Target, rubredoxin: MQIWQCEVCGYVHYGEEAPEKCPKCGAPKDKFVLLNDNQAHLIESSRITNEIHMEVFGLLEQVAALCEEGSEINLDPGCVKIFDELLDVCNEKQQEIMAEIAGHVKKGKWN

Starting minibinder: QKIEELIKKAIKRIKRAVKRYVPKGDPKRLRRIIKAAFKRLKRKSKNEKEFFIIVFSVLSELAREAREEGNEELYQLFYDLILEYLEEYEKKN

Modelled complex:
Amino acid sequence: MQIWQCEVCGYVHYGEEAPEKCPKCGAPKDKFVLLNDNQAHLIESSRITNEIHMEVFGLLEQVAALCEEGSEINLDPGCVKIFDELLDVCNEKQQEIMAEIAGHVKKGKWN
Amino acid sequence: QKIEELIKKAIKRIKRAVKRYVPKGDPKRLRRIIKAAFKRLKRKSKNEKEFFIIVFSVLSELAREAREEGNEELYQLFYDLILEYLEEYEKKN
Repeated sequence: MQIWQCEVCGYVHYGEEAPEKCPKCGAPKDKFVLLNDNQAHLIESSRITNEIHMEVFGLLEQVAALCEEGSEINLDPGCVKIFDELLDVCNEKQQEIMAEIAGHVKKGKWN
Repeated sequence: QKIEELIKKAIKRIKRAVKRYVPKGDPKRLRRIIKAAFKRLKRKSKNEKEFFIIVFSVLSELAREAREEGNEELYQLFYDLILEYLEEYEKKN
């Protein structure tokens, strides 16, 4: 199974041949470049990593929502401290995940 | 919770549009429909951070499902939209 990439828009195609037309931008077949093994490995590995980042991002949002709810009940200073600190960590890591994914795309690790 | 409800409703709406328009083979039209749905969602969001959290959550779930179904075109369409909104978010923050 070979990997082809549209040099106009970056669309990734799996197959023995480049497609007749890029499904994303419409570029002709001769705008597709056959990726070597290192390039193909980077794309597949970054897809897995980015998908894990996005899954973790969603879970952190659920945790953050619970922490906000728990802090609003305001039952006990010890409980509120735990919720506030965990909320801060969730927000910080969500921002780090977005920055990491953006860095992958700009370095050609996205797709 | 309100954010989770918005995410679930947006996923349901976009999946309905995918079923209606994907057989027609026009990814540019599908992208425009999805962007219009997010524009309406932006008006329902409390702030820009909430909006982008919802968009990331919606698009990542849709991309995951497209991968599981083997639909490479939808997978890359959803991840391209993630990139577009991520770039927009970083410009404002």

All structures and binding effects were computed with a model, not measured.

## Step 1: Positions 56 and 89

Tyrosine in place of the binder's Phe56 and tryptophan in place of Tyr89 left predicted affinity essentially unchanged. Tyr56 still lay against the target's Met54, Phe57 and Met98. Trp89 covered target Met98 and Ala99, where tyrosine had only grazed Met98. The starting design remained the template for further mutations.

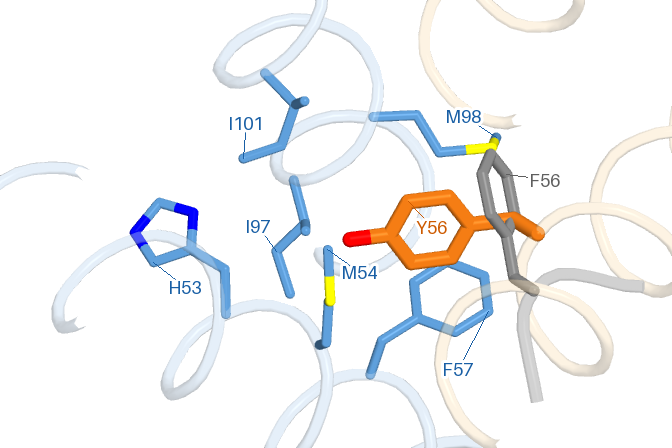
Tyrosine (orange) in place of Phe56 (gray), with target Met54, Phe57 and Met98 (blue). Each close-up shows one of several predicted models, with close polar atoms joined by dashes; a bond that most other predictions lack is treated as absent in the text.

## Step 2: Positions 3 and 76

Arginine in place of Ile3 and aspartate in place of Gln76 were predicted to stabilize the complex. Ile3 had skimmed target Glu61; Arg3 formed a salt bridge with it and hydrogen-bonded to target Asn91. Position 76 traded the target's Tyr11 and Val12 for a salt bridge to Arg47, displacing binder Glu72. Charge pairing plausibly helped, and both mutations were kept.

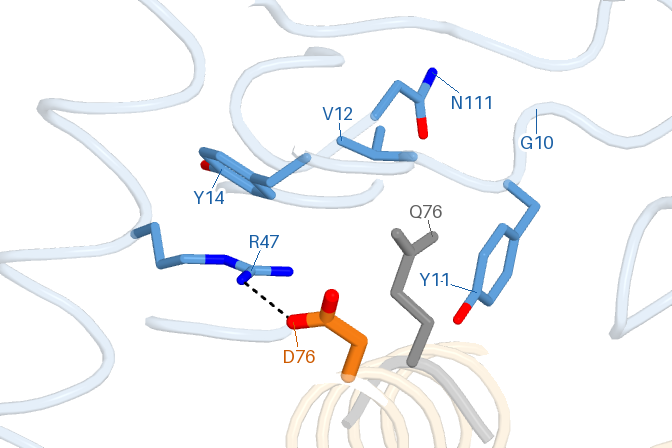
Aspartate in place of Gln76, near target Tyr11, Val12 and Arg47.

## Step 3: Positions 52, 75, 79 and 83

Tryptophan, glycine, serine and methionine in place of Phe52, Tyr75, Tyr79 and Leu83, respectively, made predicted affinity much lower. The model could not place this binder reliably. Losing the tyrosines, which had covered target Arg47, Glu51, Met54 and Trp110, may have hollowed out the interface.

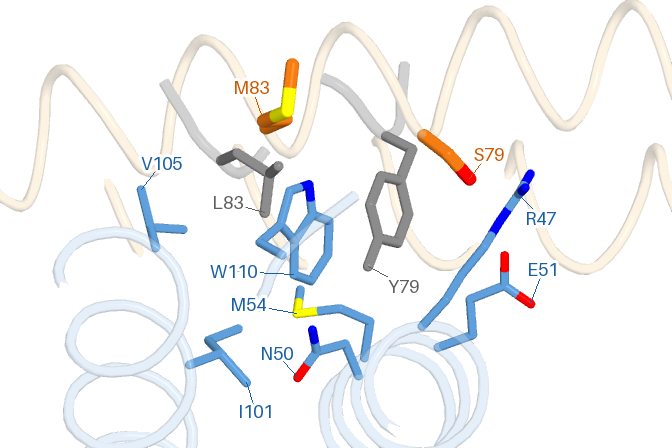
Serine and methionine in place of Tyr79 and Leu83, near target Met54 and Trp110.

## Step 4: Positions 27 and 86

With valine in place of Pro27 and isoleucine in place of Leu86, the binder was predicted to bind far more weakly. Val27 still met target Pro23, and Ile86 target Met98, Ile101 and Ala102, so the contacts explained little. Both replacements are β-branched, which may have suited the helices poorly.

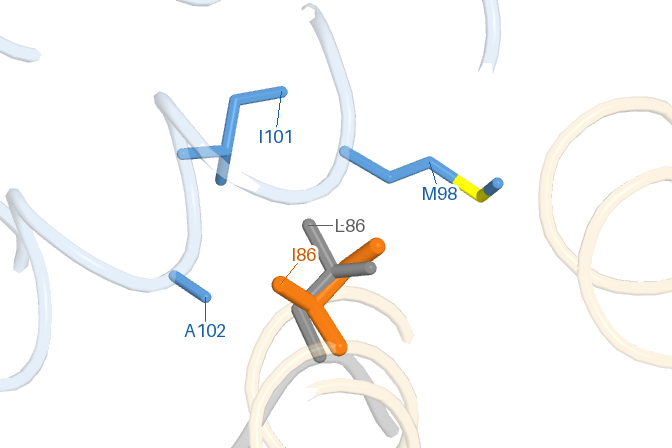
Isoleucine in place of Leu86, beside target Met98, Ile101 and Ala102.

## Step 5: Positions 3, 7, 52 and 57

Leucine, valine, leucine and tyrosine in place of Arg3, Ile7, Phe52 and Ser57 were inferior by the score. Positions 3 and 7 both let go of target Glu61, and the forfeited salt bridge was a plausible cost.

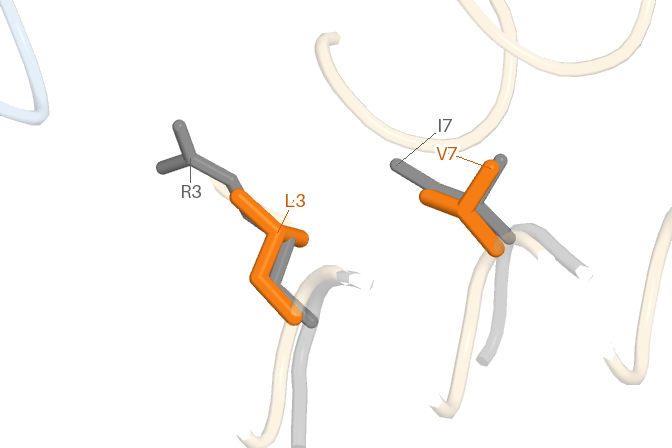
Leucine and valine in place of Arg3 and Ile7, with the old binder overlaid on the new pose.

## Step 6: Positions 82 and 83

Predicted affinity was higher with valine in place of Ile82 and lysine in place of Leu83, and this became the template. Val82 retained target Met54 and added Trp110. Lys83 preserved leucine's contacts with target Val105 and Trp110, presumably through its hydrocarbon stem, despite approaching the target's similarly charged Lys24.

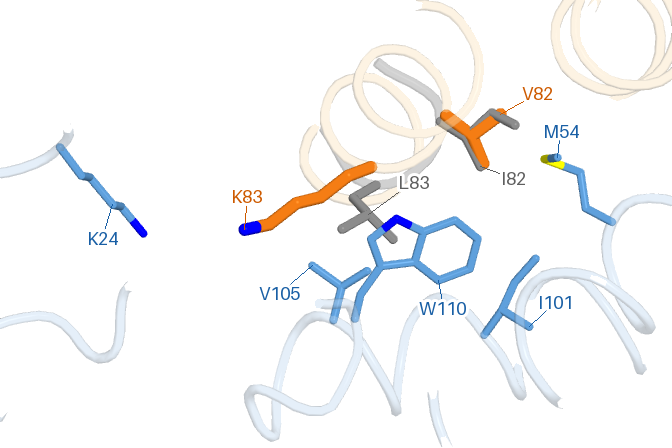
Valine and lysine in place of Ile82 and Leu83, near target Met54, Val105 and Trp110.

## Step 7: Positions 3, 56, 60 and 90

Glutamine, tryptophan, asparagine and valine in place of Arg3, Phe56, Ser60 and Glu90 made binding much less likely, by the model. No dependable pose emerged. The charges that had paired with target Glu61 and Lys106 were gone, and larger side chains may have crowded target Met54 and Phe57.

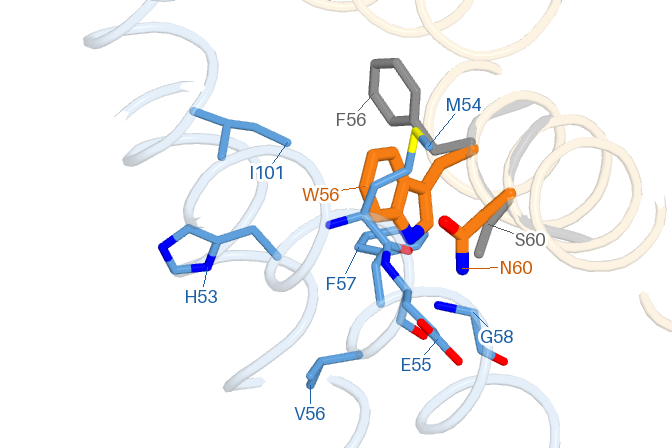
Tryptophan and asparagine in place of Phe56 and Ser60, overlaid on the earlier pose near target Met54 and Phe57.

## Step 8: Position 27

Alanine in place of Pro27 was predicted to destabilize the complex. Neither residue touched the target consistently, yet the binder's Arg3 and Ile7 lost target Glu61. Proline's rigidity may have helped position the binder indirectly.

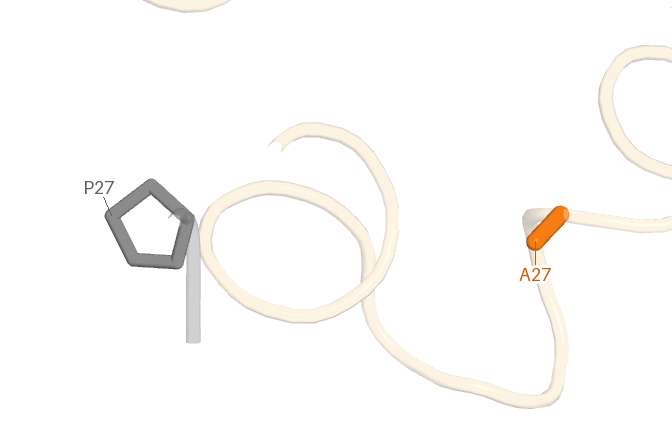
Alanine in place of Pro27, with the old binder overlaid on the new pose.

## Step 9: Positions 52 and 75

Methionine in place of Phe52 and tryptophan in place of Tyr75 were greatly inferior by the score. Met52 rested against target Met98, while position 75 kept target Glu51 and exchanged Met54 for Arg47. These modest changes did not explain so large a drop.

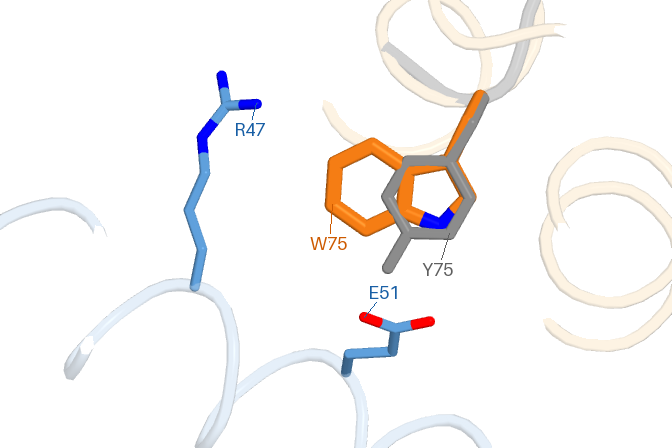
Tryptophan in place of Tyr75 near target Arg47 and Glu51, with the old binder overlaid.

## Step 10: Positions 49 and 79

Threonine in place of Lys49 and glutamate in place of Tyr79 were predicted to destabilize the complex severely, leaving the pose uncertain. Lys49 had only brushed the target, whereas Tyr79 had nestled among its Arg47, Asn50, Glu51, Met54, Trp110 and Asn111. Exchanging that ring for a negative charge near Glu51 may have been costly.

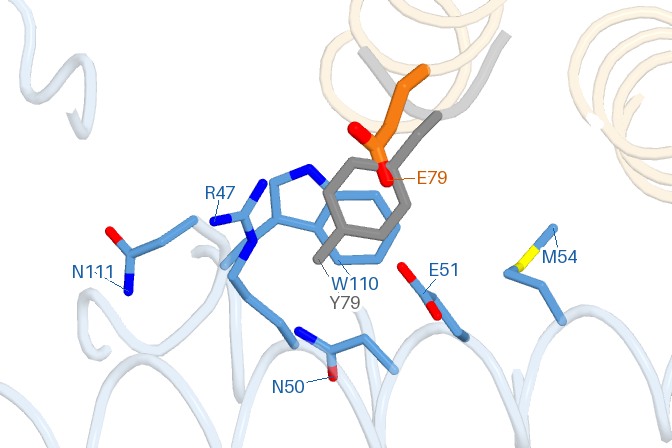
Glutamate in place of Tyr79, near target Asn50, Glu51 and Trp110.

## Step 11: Position 28

With methionine in place of Lys28, the binder was predicted to bind more tightly and became the template. Lysine had made no lasting contact; methionine settled on the target's Cys25 and Gly26. Binder Pro27 and Arg31 also regained target Pro23 and Lys24, suggesting that a flexible, nonpolar side chain anchored this helix to the loop.

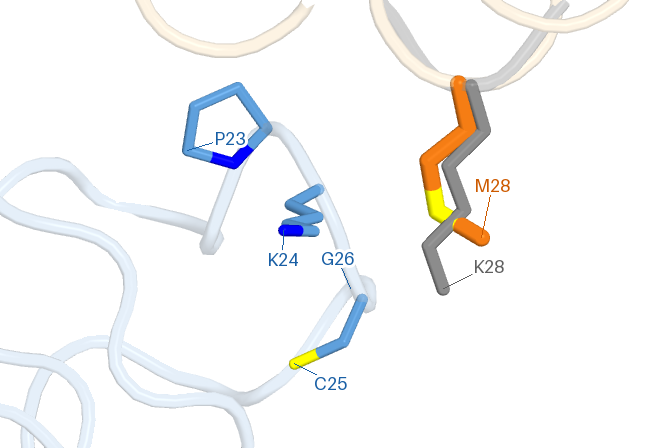
Methionine in place of Lys28 beside target Cys25 and Gly26, with the old binder overlaid.

## Step 12: Positions 31, 63, 84 and 89

Tyrosine, methionine, aspartate and arginine in place of Arg31, Ala63, Glu84 and Tyr89 were superior by the score, and all entered the template. Tyr31 lay against target Pro23 and Lys24, removing a positive charge near that lysine, while Asp84 preserved the salt bridge to it. Met63 reached target Met54 more fully than alanine had. Position 89 kept target Met98, left Ala102 and gained a hydrogen bond to Gln95. No single mutation could be credited.

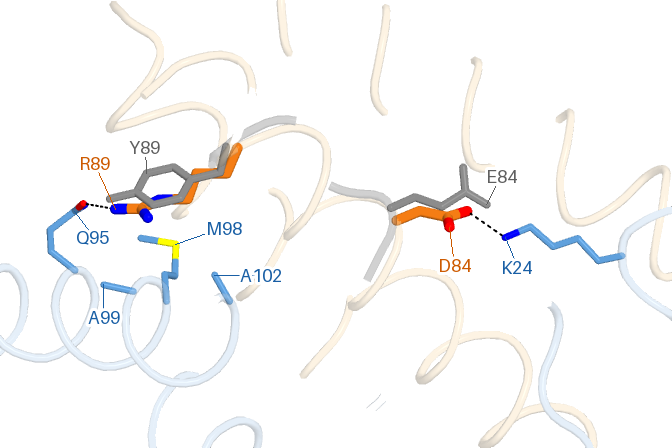
Arginine and aspartate in place of Tyr89 and Glu84, near target Lys24, Gln95 and Met98.

## Step 13: Positions 31 and 75

Methionine in place of Tyr31 and phenylalanine in place of Tyr75 gave lower predicted affinity. Position 31 released target Pro23 and Lys24, and Phe75, lacking a hydroxyl, lost the hydrogen bond to target Glu51. The binder also moved; either loss could have contributed.

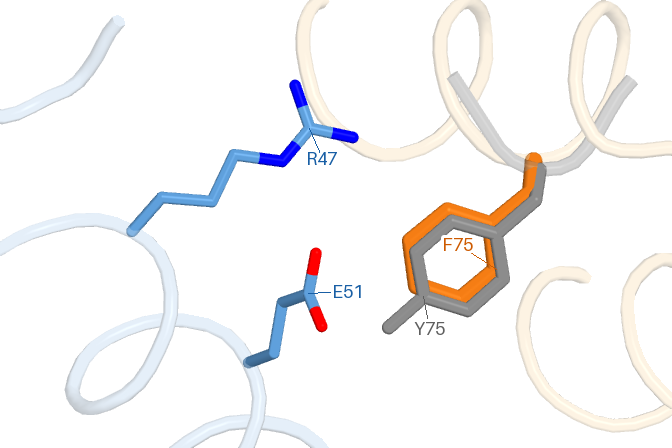
Phenylalanine in place of Tyr75, near target Arg47 and Glu51.

## Step 14: Position 27

On the current template, alanine in place of Pro27 was predicted to weaken binding greatly. Unlike in step 8, the proline had been resting on target Pro23. Alanine lost that contact, the binder shifted, and its Arg3 and Ile7 again left target Glu61, consistent with a positioning role for proline.

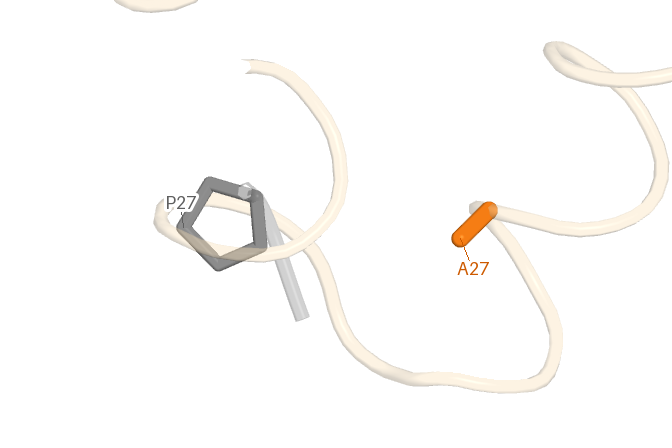
Alanine in place of Pro27, with the old binder superimposed on the new pose.

## Step 15: Positions 1 and 61

Tyrosine in place of the binder's Gln1 and histidine in place of its Glu61 made it far less likely to bind, by the model. The original residues had only grazed the target, and neither replacement engaged it steadily. Binder Arg3 lost its hydrogen bond to target Asn91, but the size of the drop remained unexplained.

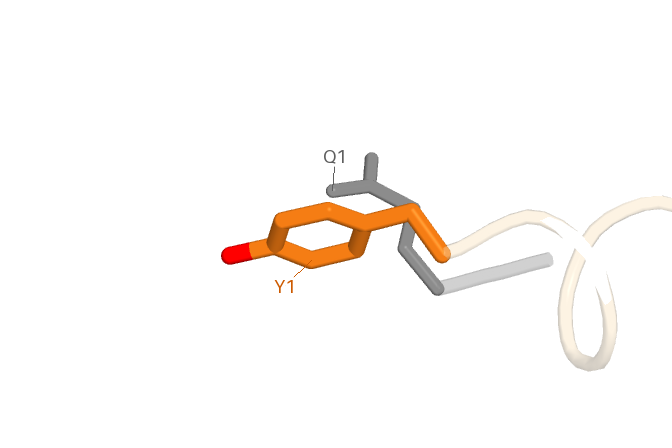
Tyrosine in place of Gln1, with the old binder overlaid on the new pose.

## Step 16: Position 90

Methionine in place of Glu90 was about equivalent by the score, so the template stood. Met90 still touched target Ala102 and Lys106, and new nonpolar contact with target Val105 may have offset the lost salt bridge to Lys106.

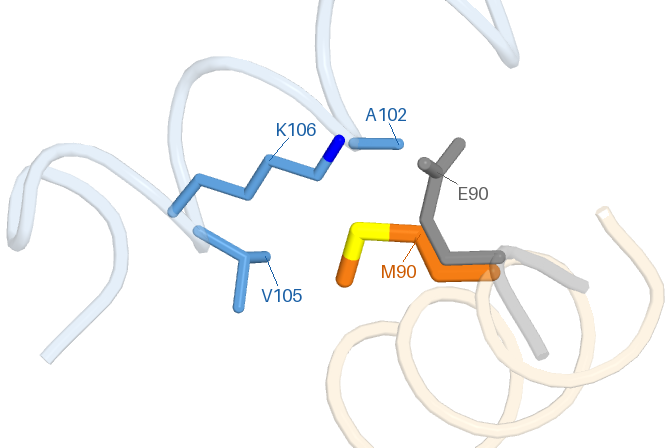
Methionine in place of Glu90, beside target Ala102, Val105 and Lys106.

## What the predictions favored

The best design came from step 12, retained the mutations of steps 2, 6 and 11, and was predicted to bind far more tightly than the start.

Final minibinder: QKREELIKKAIKRIKRAVKRYVPKGDPMRLYRIIKAAFKRLKRKSKNEKEFFIIVFSVLSELMREAREEGNEELYDLFYDLVKDYLEEREKKN

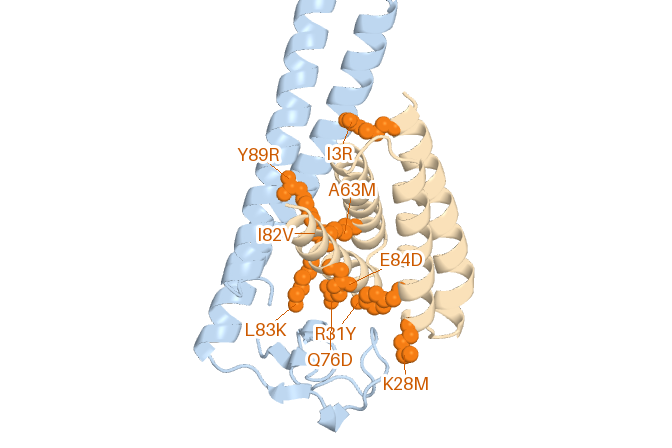
The final complex, with the target pale blue, the binder pale orange and mutated side chains as orange spheres.

The predictions favored nonpolar cover over the target's Met54, Phe57, Met98 and Trp110, supplied by binder Phe56, Met63, Val82 and Leu86, with Tyr79 and Tyr75 adding rings and hydrogen bonds at target Asn50 and Glu51. Complementary charges surrounded this core: binder Arg3 faced target Glu61, binder Asp76 target Arg47, and binder Asp80 and Asp84 target Lys24. Along the target's Pro23–Gly26 loop, the model preferred the binder's uncharged Pro27, Met28 and Tyr31.

Positions 56, 89 and 90 tolerated some substitution. The clearest change to avoid was alanine in place of Pro27. Combined mutations also argued, less directly, against removing the charge of Arg3, replacing Tyr75 or Tyr79, or introducing β-branching at position 86.